# Changing an antibody Fv against a DUF493 protein

The target was a DUF493 domain-containing protein from Cyclobacteriaceae.

Target sequence: MMKKEFNKAAFKEKLDEQTSFPALYMFKFIVPSGKEDEVRGLLPKHEVVFKESAKGTYVSATIKAMMRDSQSIIEVYERASKIEGIISL

Starting Fv, numbered sequentially along each chain: VH: QVQLQQSGPRLVRPSQTLSLTCAISGDFNSGYVYLDSWIRQSPSRGLEWLGRTVPALFGKDDYAVSVKSRITVNPDTSRNQFTLQLNSVTPEDTALYYCARESLDTETLEITSMYWGQGTLVTVSS VL: QSALTQPASVSGSPGQSITISCTGTSSVIGDGNLVSWYQQHPDKAPKVLLYEDDKRASGVSSRFSGSKSGNTASLTISGLQAEDQADYHCSSDVNFRYWVFGGGTKLTVL

Every structure and effect on binding described here was a computed estimate, plausible but not measured.

## Heavy-chain Thr106Ile

With heavy-chain Thr106Ile, predicted affinity diminished versus the starting design, which served as the template. In CDR-H3, Thr106 had rested against target Ile30 and Leu89. Isoleucine kept the branched shape but replaced the hydroxyl with a larger, nonpolar group, seemingly a good match for those neighbors. The variant could not be placed reliably on the target, however, so its contacts offered no explanation.

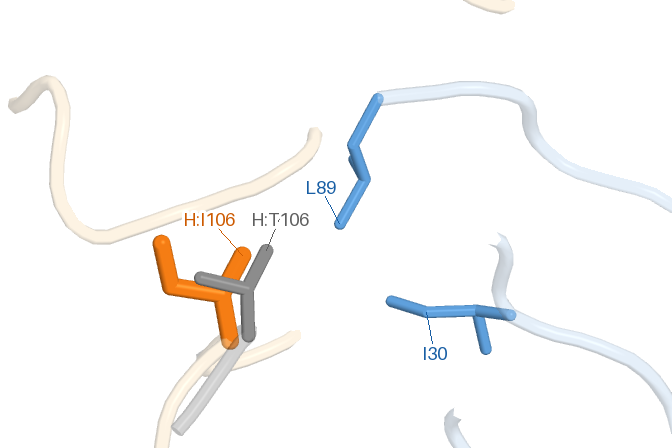
Heavy-chain Thr106Ile, with the old side chain in gray, the new one in orange, and target Ile30 and Leu89 in blue. Each close-up shows one of several predicted models, with close polar atoms joined by dashes; the description keeps to bonds found in a majority of the models.

## Light-chain Asp54Thr

Should the binder carry light-chain Asp54Thr, the prediction was that its affinity would fall sharply. Asp54, in CDR-L2, had formed a salt bridge with target Lys55, and the variant had no dependable binding mode. Threonine can form hydrogen bonds but has no charge, so losing the attraction to the lysine was a likely cause. Aspartate stayed.

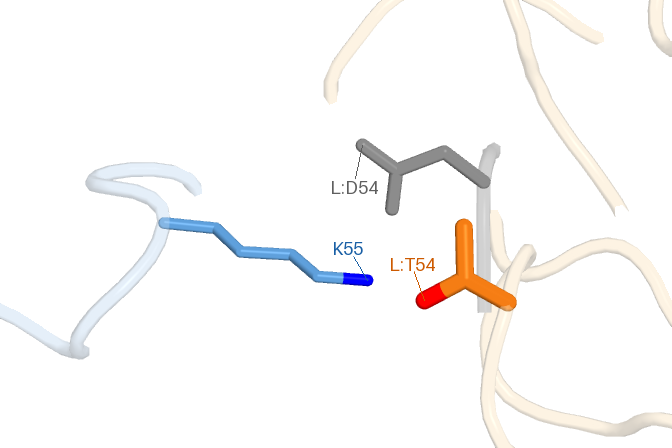
Light-chain Asp54Thr beside target Lys55.

## Heavy-chain Leu57Phe + Glu110Asp

Due to heavy-chain Leu57Phe + Glu110Asp, the modelled interaction was undermined. Leu57, in CDR-H2, had nestled against target Phe11 and Tyr77, while Glu110, in CDR-H3, had only grazed target Ala54. The new complex was too uncertain to interpret. A rigid ring may have crowded the target's aromatic residues, but the shorter acid could also have contributed, and both changes were dropped.

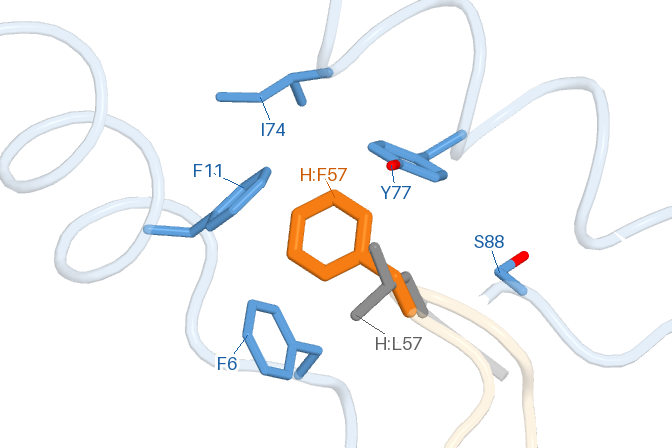
Heavy-chain Leu57Phe among target Phe6, Phe11, Ile74, Tyr77 and Ser88.

## Heavy-chain Leu104Trp

Predicted affinity with heavy-chain Leu104Trp was greatly diminished versus the template. Leu104, in CDR-H3, had made a hydrophobic contact with target Ile30, and no trustworthy arrangement emerged with tryptophan. Although also hydrophobic, the broad indole ring probably did not fit the space that suited leucine, which was kept.

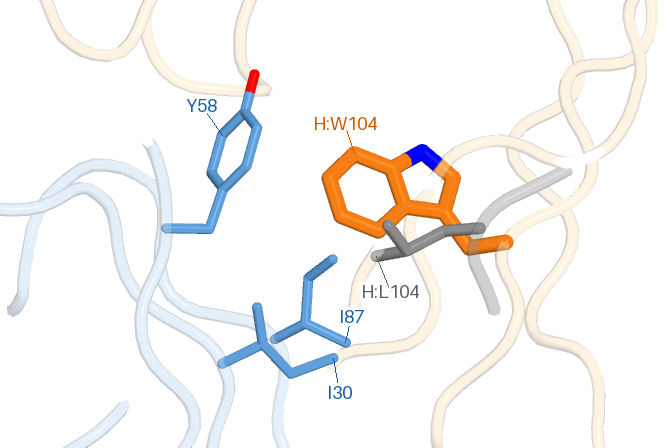
Heavy-chain Leu104Trp near target Ile30, Tyr58 and Ile87.

## Heavy-chain Ala56Asn + Glu110Tyr

A binder carrying heavy-chain Ala56Asn + Glu110Tyr was expected to lose much of its affinity. Ala56, in CDR-H2, had just brushed target Ser88, as Glu110 had target Ala54. The variant's position on the target was unresolved. Both replacements added bulk, perhaps where there was little room despite the light contact, but their effects could not be separated. Neither was adopted.

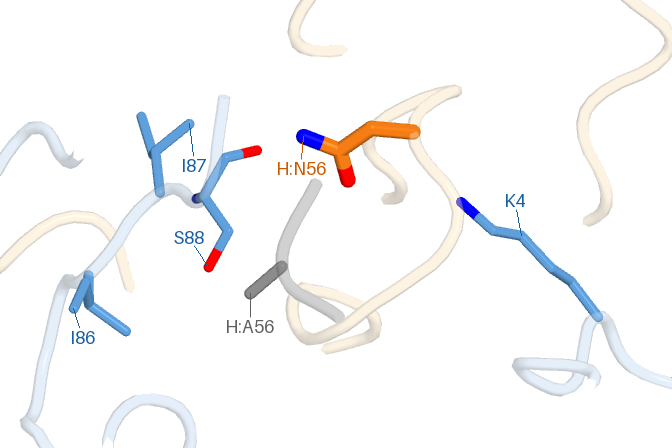
Heavy-chain Ala56Asn, with the variant laid onto the earlier design's pose, near target Lys4, Ile86, Ile87 and Ser88.

## Light-chain Gly32Ile

Light-chain Gly32Ile reinforced the predicted interaction. In CDR-L1, glycine had scarcely reached target Thr57, whereas isoleucine lay against target Gly56 and made a backbone hydrogen bond to Thr57. Elsewhere, light-chain Leu34 gained contact with target Lys55, and heavy-chain Gly59 gained a backbone hydrogen bond to target Lys4. A branched side chain restricts backbone motion, so isoleucine may have steadied the loop while covering the exposed surface at the target's glycine. This variant became the template.

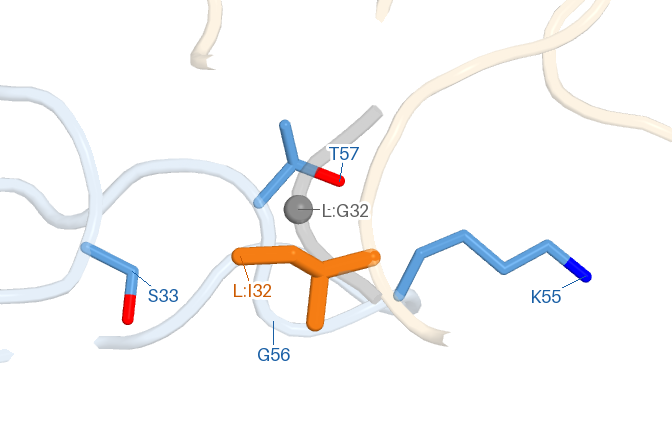
Light-chain Gly32Ile, with the old binder laid onto the new pose, beside target Ser33, Lys55, Gly56 and Thr57.

## Light-chain Asp93Leu

With light-chain Asp93Leu, computed affinity was roughly retained from the template. Neither residue at this CDR-L3 position touched the target consistently. Heavy-chain Gly59 lost its hydrogen bond to target Lys4, while target Tyr58 lost its contact with heavy-chain Leu109 and its hydrogen bond with light-chain Glu52. The contacts did not reveal why these losses mattered so little. The template was left as it was.

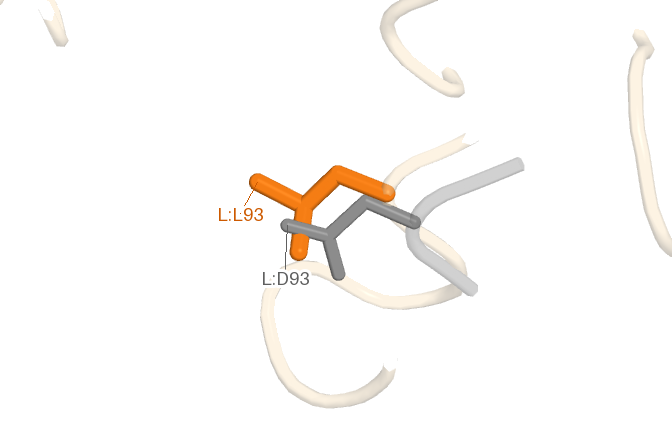
Light-chain Asp93Leu, with no target residue close enough to be drawn.

## Heavy-chain Thr106Ile + light-chain Phe96Gly

When the binder carried heavy-chain Thr106Ile + light-chain Phe96Gly, its predicted affinity rose. Ile106 met target Leu89, just as threonine had. In CDR-L3, Phe96 had covered target Pro32, Thr57 and Tyr58, whereas glycine only skimmed Thr57 and Tyr58. Heavy-chain Leu57 and Phe58 now reached target Phe6, and light-chain Asp53 formed a salt bridge with target Lys55. Meanwhile, heavy-chain Leu109 parted from target Lys51, and light-chain Glu52 lost its hydrogen bond to target Tyr58.

Removing the ring may have let the loops settle differently. Thr106Ile alone had been unfavorable on the starting design, but neither change was isolated on this template, so the credit belonged to the pair. Both were carried forward.

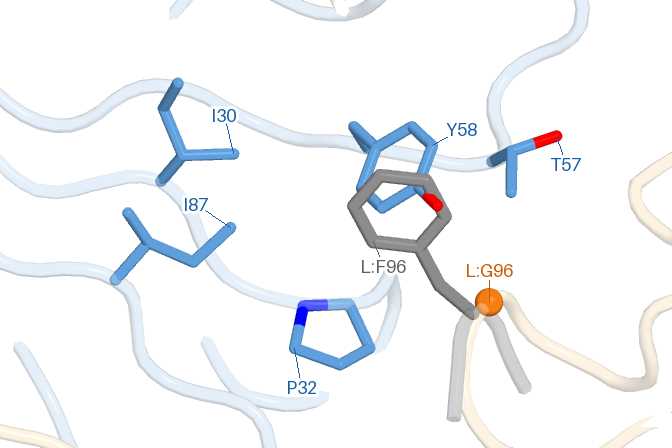
Light-chain Phe96Gly near target Ile30, Pro32, Thr57, Tyr58 and Ile87.

## Heavy-chain Val33Leu

Owing to heavy-chain Val33Leu, the computed interaction weakened. In CDR-H1, leucine kept valine's contact with target Ile87 and extended to target Leu89. However, heavy-chain Ile106 lost Leu89, heavy-chain Leu104 lost target Ile30, and heavy-chain Phe58 lost target Phe6. The longer side chain apparently gained its contact at the expense of other loops, so the template kept valine.

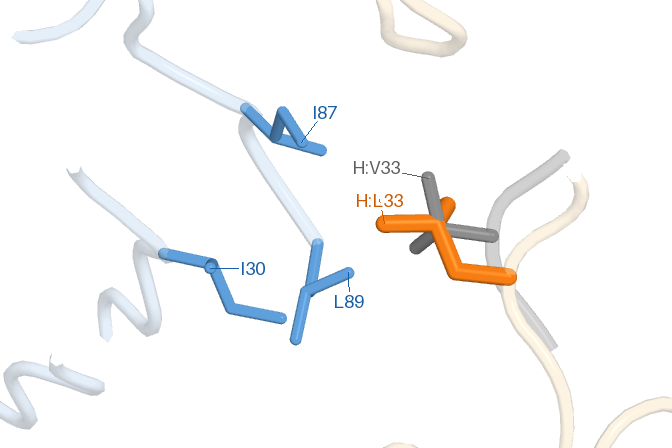
Heavy-chain Val33Leu beside target Ile30, Ile87 and Leu89.

## Light-chain Arg97Tyr

For light-chain Arg97Tyr, predicted affinity was lower than the template's. Arg97, in CDR-L3, had lain along target Pro32, Glu84 and Gly85 and formed a salt bridge with Glu84, though close to the like charge of target Lys35. Tyrosine covered the same patch but offered Glu84 a neutral hydrogen bond, and heavy-chain Leu57 and Phe58 lost target Phe6. The salt bridge seemed to be worth more than relief from the nearby repulsion, and arginine stayed.

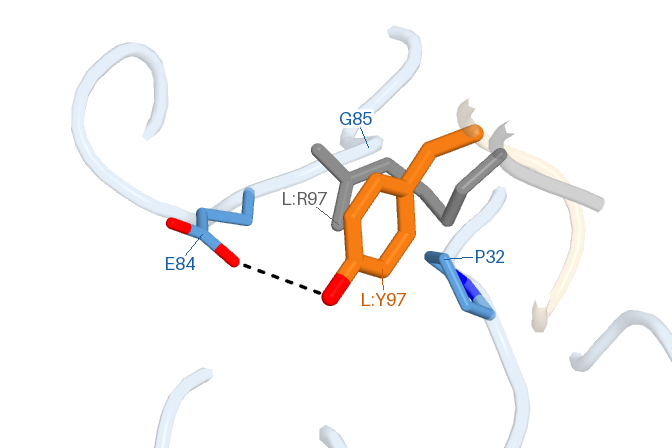
Light-chain Arg97Tyr beside target Pro32, Glu84 and Gly85.

## Heavy-chain Gly59His

Should the binder carry heavy-chain Gly59His, its affinity was expected to hold about steady. Gly59, in CDR-H2, had made glancing contact with target Ser81 and Ile86, and histidine formed a hydrogen bond to the Ile86 backbone. Such a bond replaces bonds to water, which may explain the lack of a clear gain. The change was not kept.

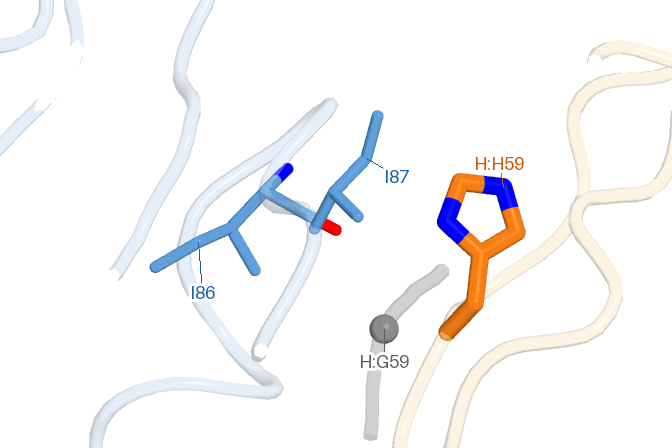
Heavy-chain Gly59His beside target Ile86 and Ile87.

## Heavy-chain Pro55Ser

Heavy-chain Pro55Ser left the modelled interaction essentially undisturbed. Neither residue at this CDR-H2 position made a lasting target contact, although heavy-chain Pro75 newly met target Lys3. The loop apparently tolerated losing proline's rigidity without benefiting from it, and the template kept proline.

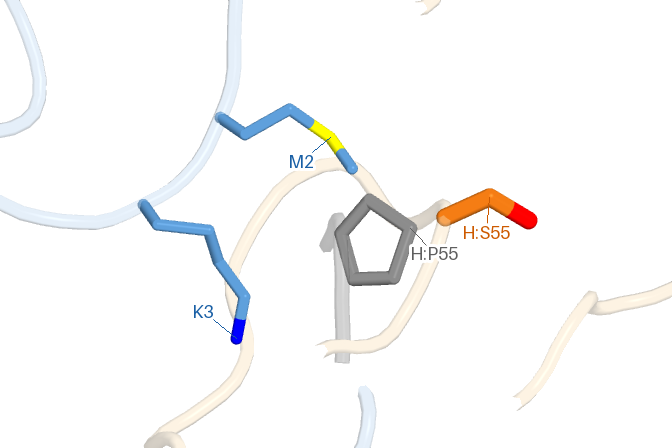
Heavy-chain Pro55Ser with target Met2 and Lys3.

## Heavy-chain Leu104Ala

With heavy-chain Leu104Ala, predicted affinity dropped far below the template's. Leucine had been tucked against target Ile30 and Tyr58, and the alanine variant yielded no credible bound structure. A methyl group was probably too short to reach those residues. Together with the tryptophan result, this suggested that the site needed a hydrophobic side chain of intermediate size. Leucine remained.

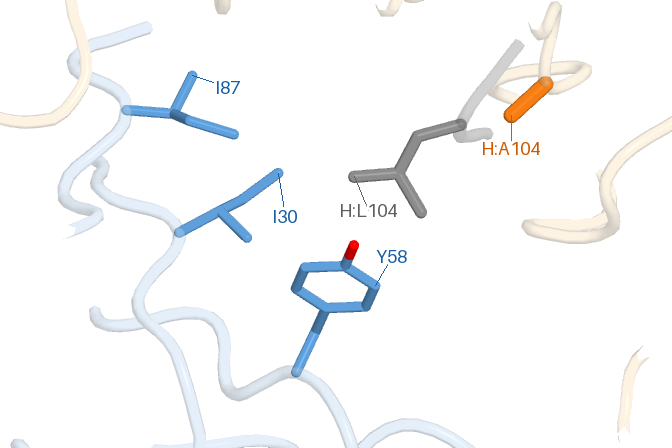
Heavy-chain Leu104Ala, with the variant laid onto the earlier design's pose, near target Ile30, Tyr58 and Ile87.

## Light-chain Asp93Leu on the later template

Due to light-chain Asp93Leu, the predicted interaction was reinforced. Leucine, like aspartate, only grazed target Tyr58, but that tyrosine gained a contact with heavy-chain Ile111 and a backbone hydrogen bond with light-chain Gly96. Heavy-chain Leu57 lost target Phe6, and heavy-chain Leu109 lost target Glu52.

The same change had been neutral before heavy-chain Thr106Ile + light-chain Phe96Gly. Its benefit therefore looked indirect and dependent on context: with the phenylalanine gone, a nonpolar residue may have helped the loops close around target Tyr58. This variant became the template.

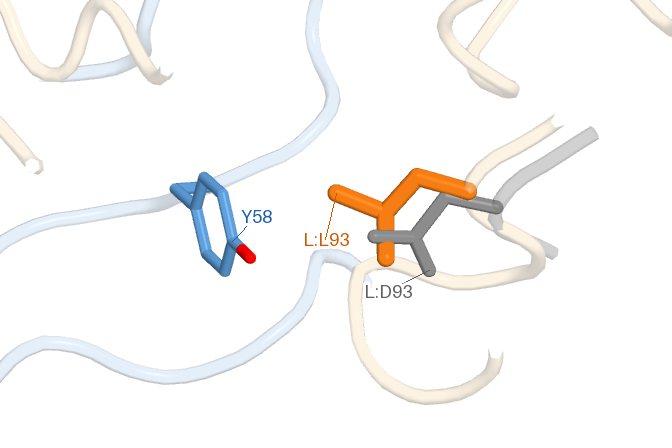
Light-chain Asp93Leu beside target Tyr58.

## Heavy-chain Lys60Asn

Computed affinity with heavy-chain Lys60Asn stayed close to the template's. In CDR-H2, lysine's salt bridge with target Glu84 gave way to a hydrogen bond from asparagine to the backbone of target Ser81. The new polar contact plausibly compensated for the old, and the template was unchanged.

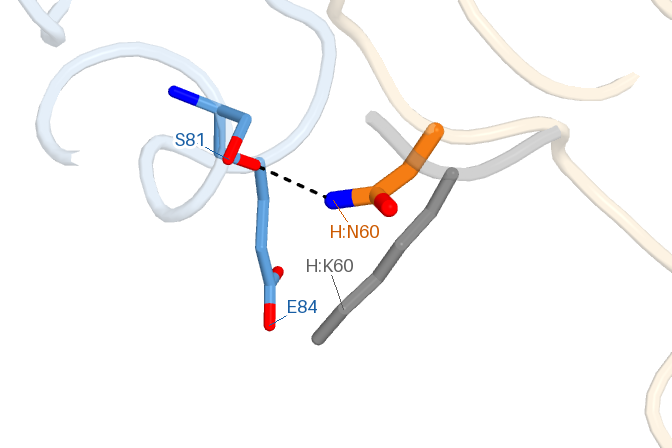
Heavy-chain Lys60Asn near target Ser81 and Glu84.

## Heavy-chain Leu57Asn + light-chain Gly96Lys

When the binder carried heavy-chain Leu57Asn + light-chain Gly96Lys, its predicted affinity fell steeply. Where Leu57 had touched target Phe11 and Tyr77, asparagine met target Ile87 and hydrogen-bonded to the backbone of Ile86 and Ser88. Lys96 lay against target Pro32, Ser33 and Thr57, without glycine's backbone hydrogen bond to Tyr58.

The whole binder shifted. Heavy-chain Asp61 gained a salt bridge with target Lys3, and light-chain Glu52 a backbone hydrogen bond to target Lys55. However, heavy-chain Phe58 left target Lys8 and Ile74, and heavy-chain Lys60 lost its bridge to target Glu84. The new polar contacts probably could not repay the lost hydrophobic ones. Neither change could be blamed alone, and both were dropped.

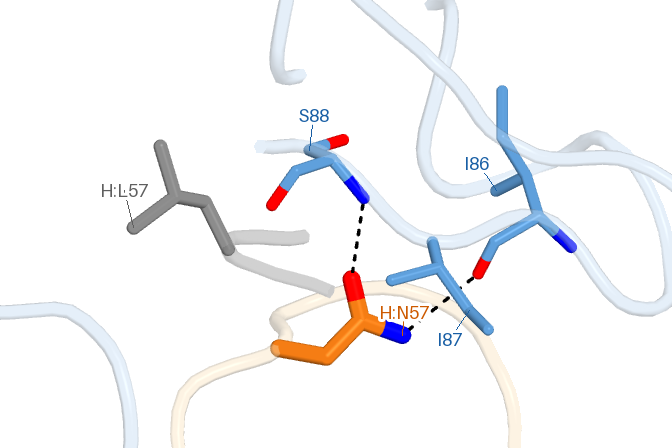
Heavy-chain Leu57Asn, with the old binder laid onto the new pose, beside target Ile86, Ile87 and Ser88.

## The resulting design

The best design carried heavy-chain Thr106Ile with light-chain Gly32Ile + Asp93Leu + Phe96Gly. It was predicted to bind far better than the starting Fv, and its interface was modelled with confidence.

Final sequence: VH: QVQLQQSGPRLVRPSQTLSLTCAISGDFNSGYVYLDSWIRQSPSRGLEWLGRTVPALFGKDDYAVSVKSRITVNPDTSRNQFTLQLNSVTPEDTALYYCARESLDIETLEITSMYWGQGTLVTVSS VL: QSALTQPASVSGSPGQSITISCTGTSSVIGDINLVSWYQQHPDKAPKVLLYEDDKRASGVSSRFSGSKSGNTASLTISGLQAEDQADYHCSSLVNGRYWVFGGGTKLTVL

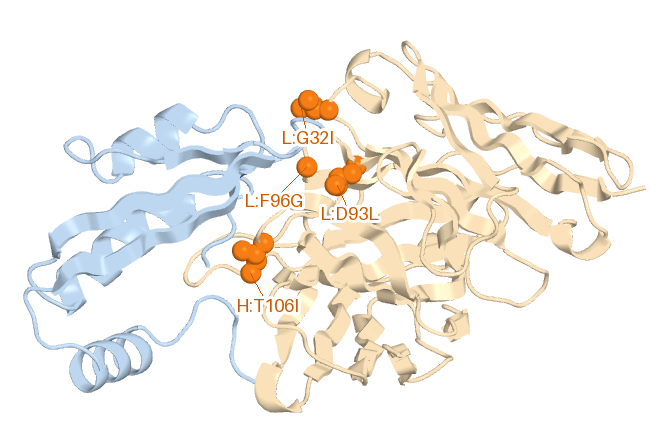
The whole final complex, with the target in pale blue, the binder in pale orange, and side chains that differ from the start as orange spheres.

## What the predictions favored for this target

The predictions favored closely fitted hydrophobic residues on the heavy chain. Leu57 and Phe58 covered the target's helical surface around Phe11, Ile74 and Tyr77. Leu104 and Leu109 met target Ile30 and Tyr58, with Ile111 also against Tyr58, while Val33 and Ile106 met target Ile87 and Leu89, respectively.

On the light chain, they favored Ile32 against target Gly56 and Thr57, and a small Gly96 with a nonpolar Leu93 near target Tyr58, in the company of heavy-chain Ile106. Complementary charge also appeared important. Light-chain Arg97 paired with target Glu84, and an acidic CDR-L2 paired with target Lys55, through Asp54 at the start and Asp53 in the final design.

The predictions argued against removing the charge of light-chain Asp54 or Arg97, making heavy-chain Leu104 much larger or smaller, and lengthening heavy-chain Val33. Replacing heavy-chain Leu57 or Glu110 also looked risky, though each was changed only as part of a pair. New hydrogen bonds from heavy-chain positions 59 and 60 brought no clear predicted gain.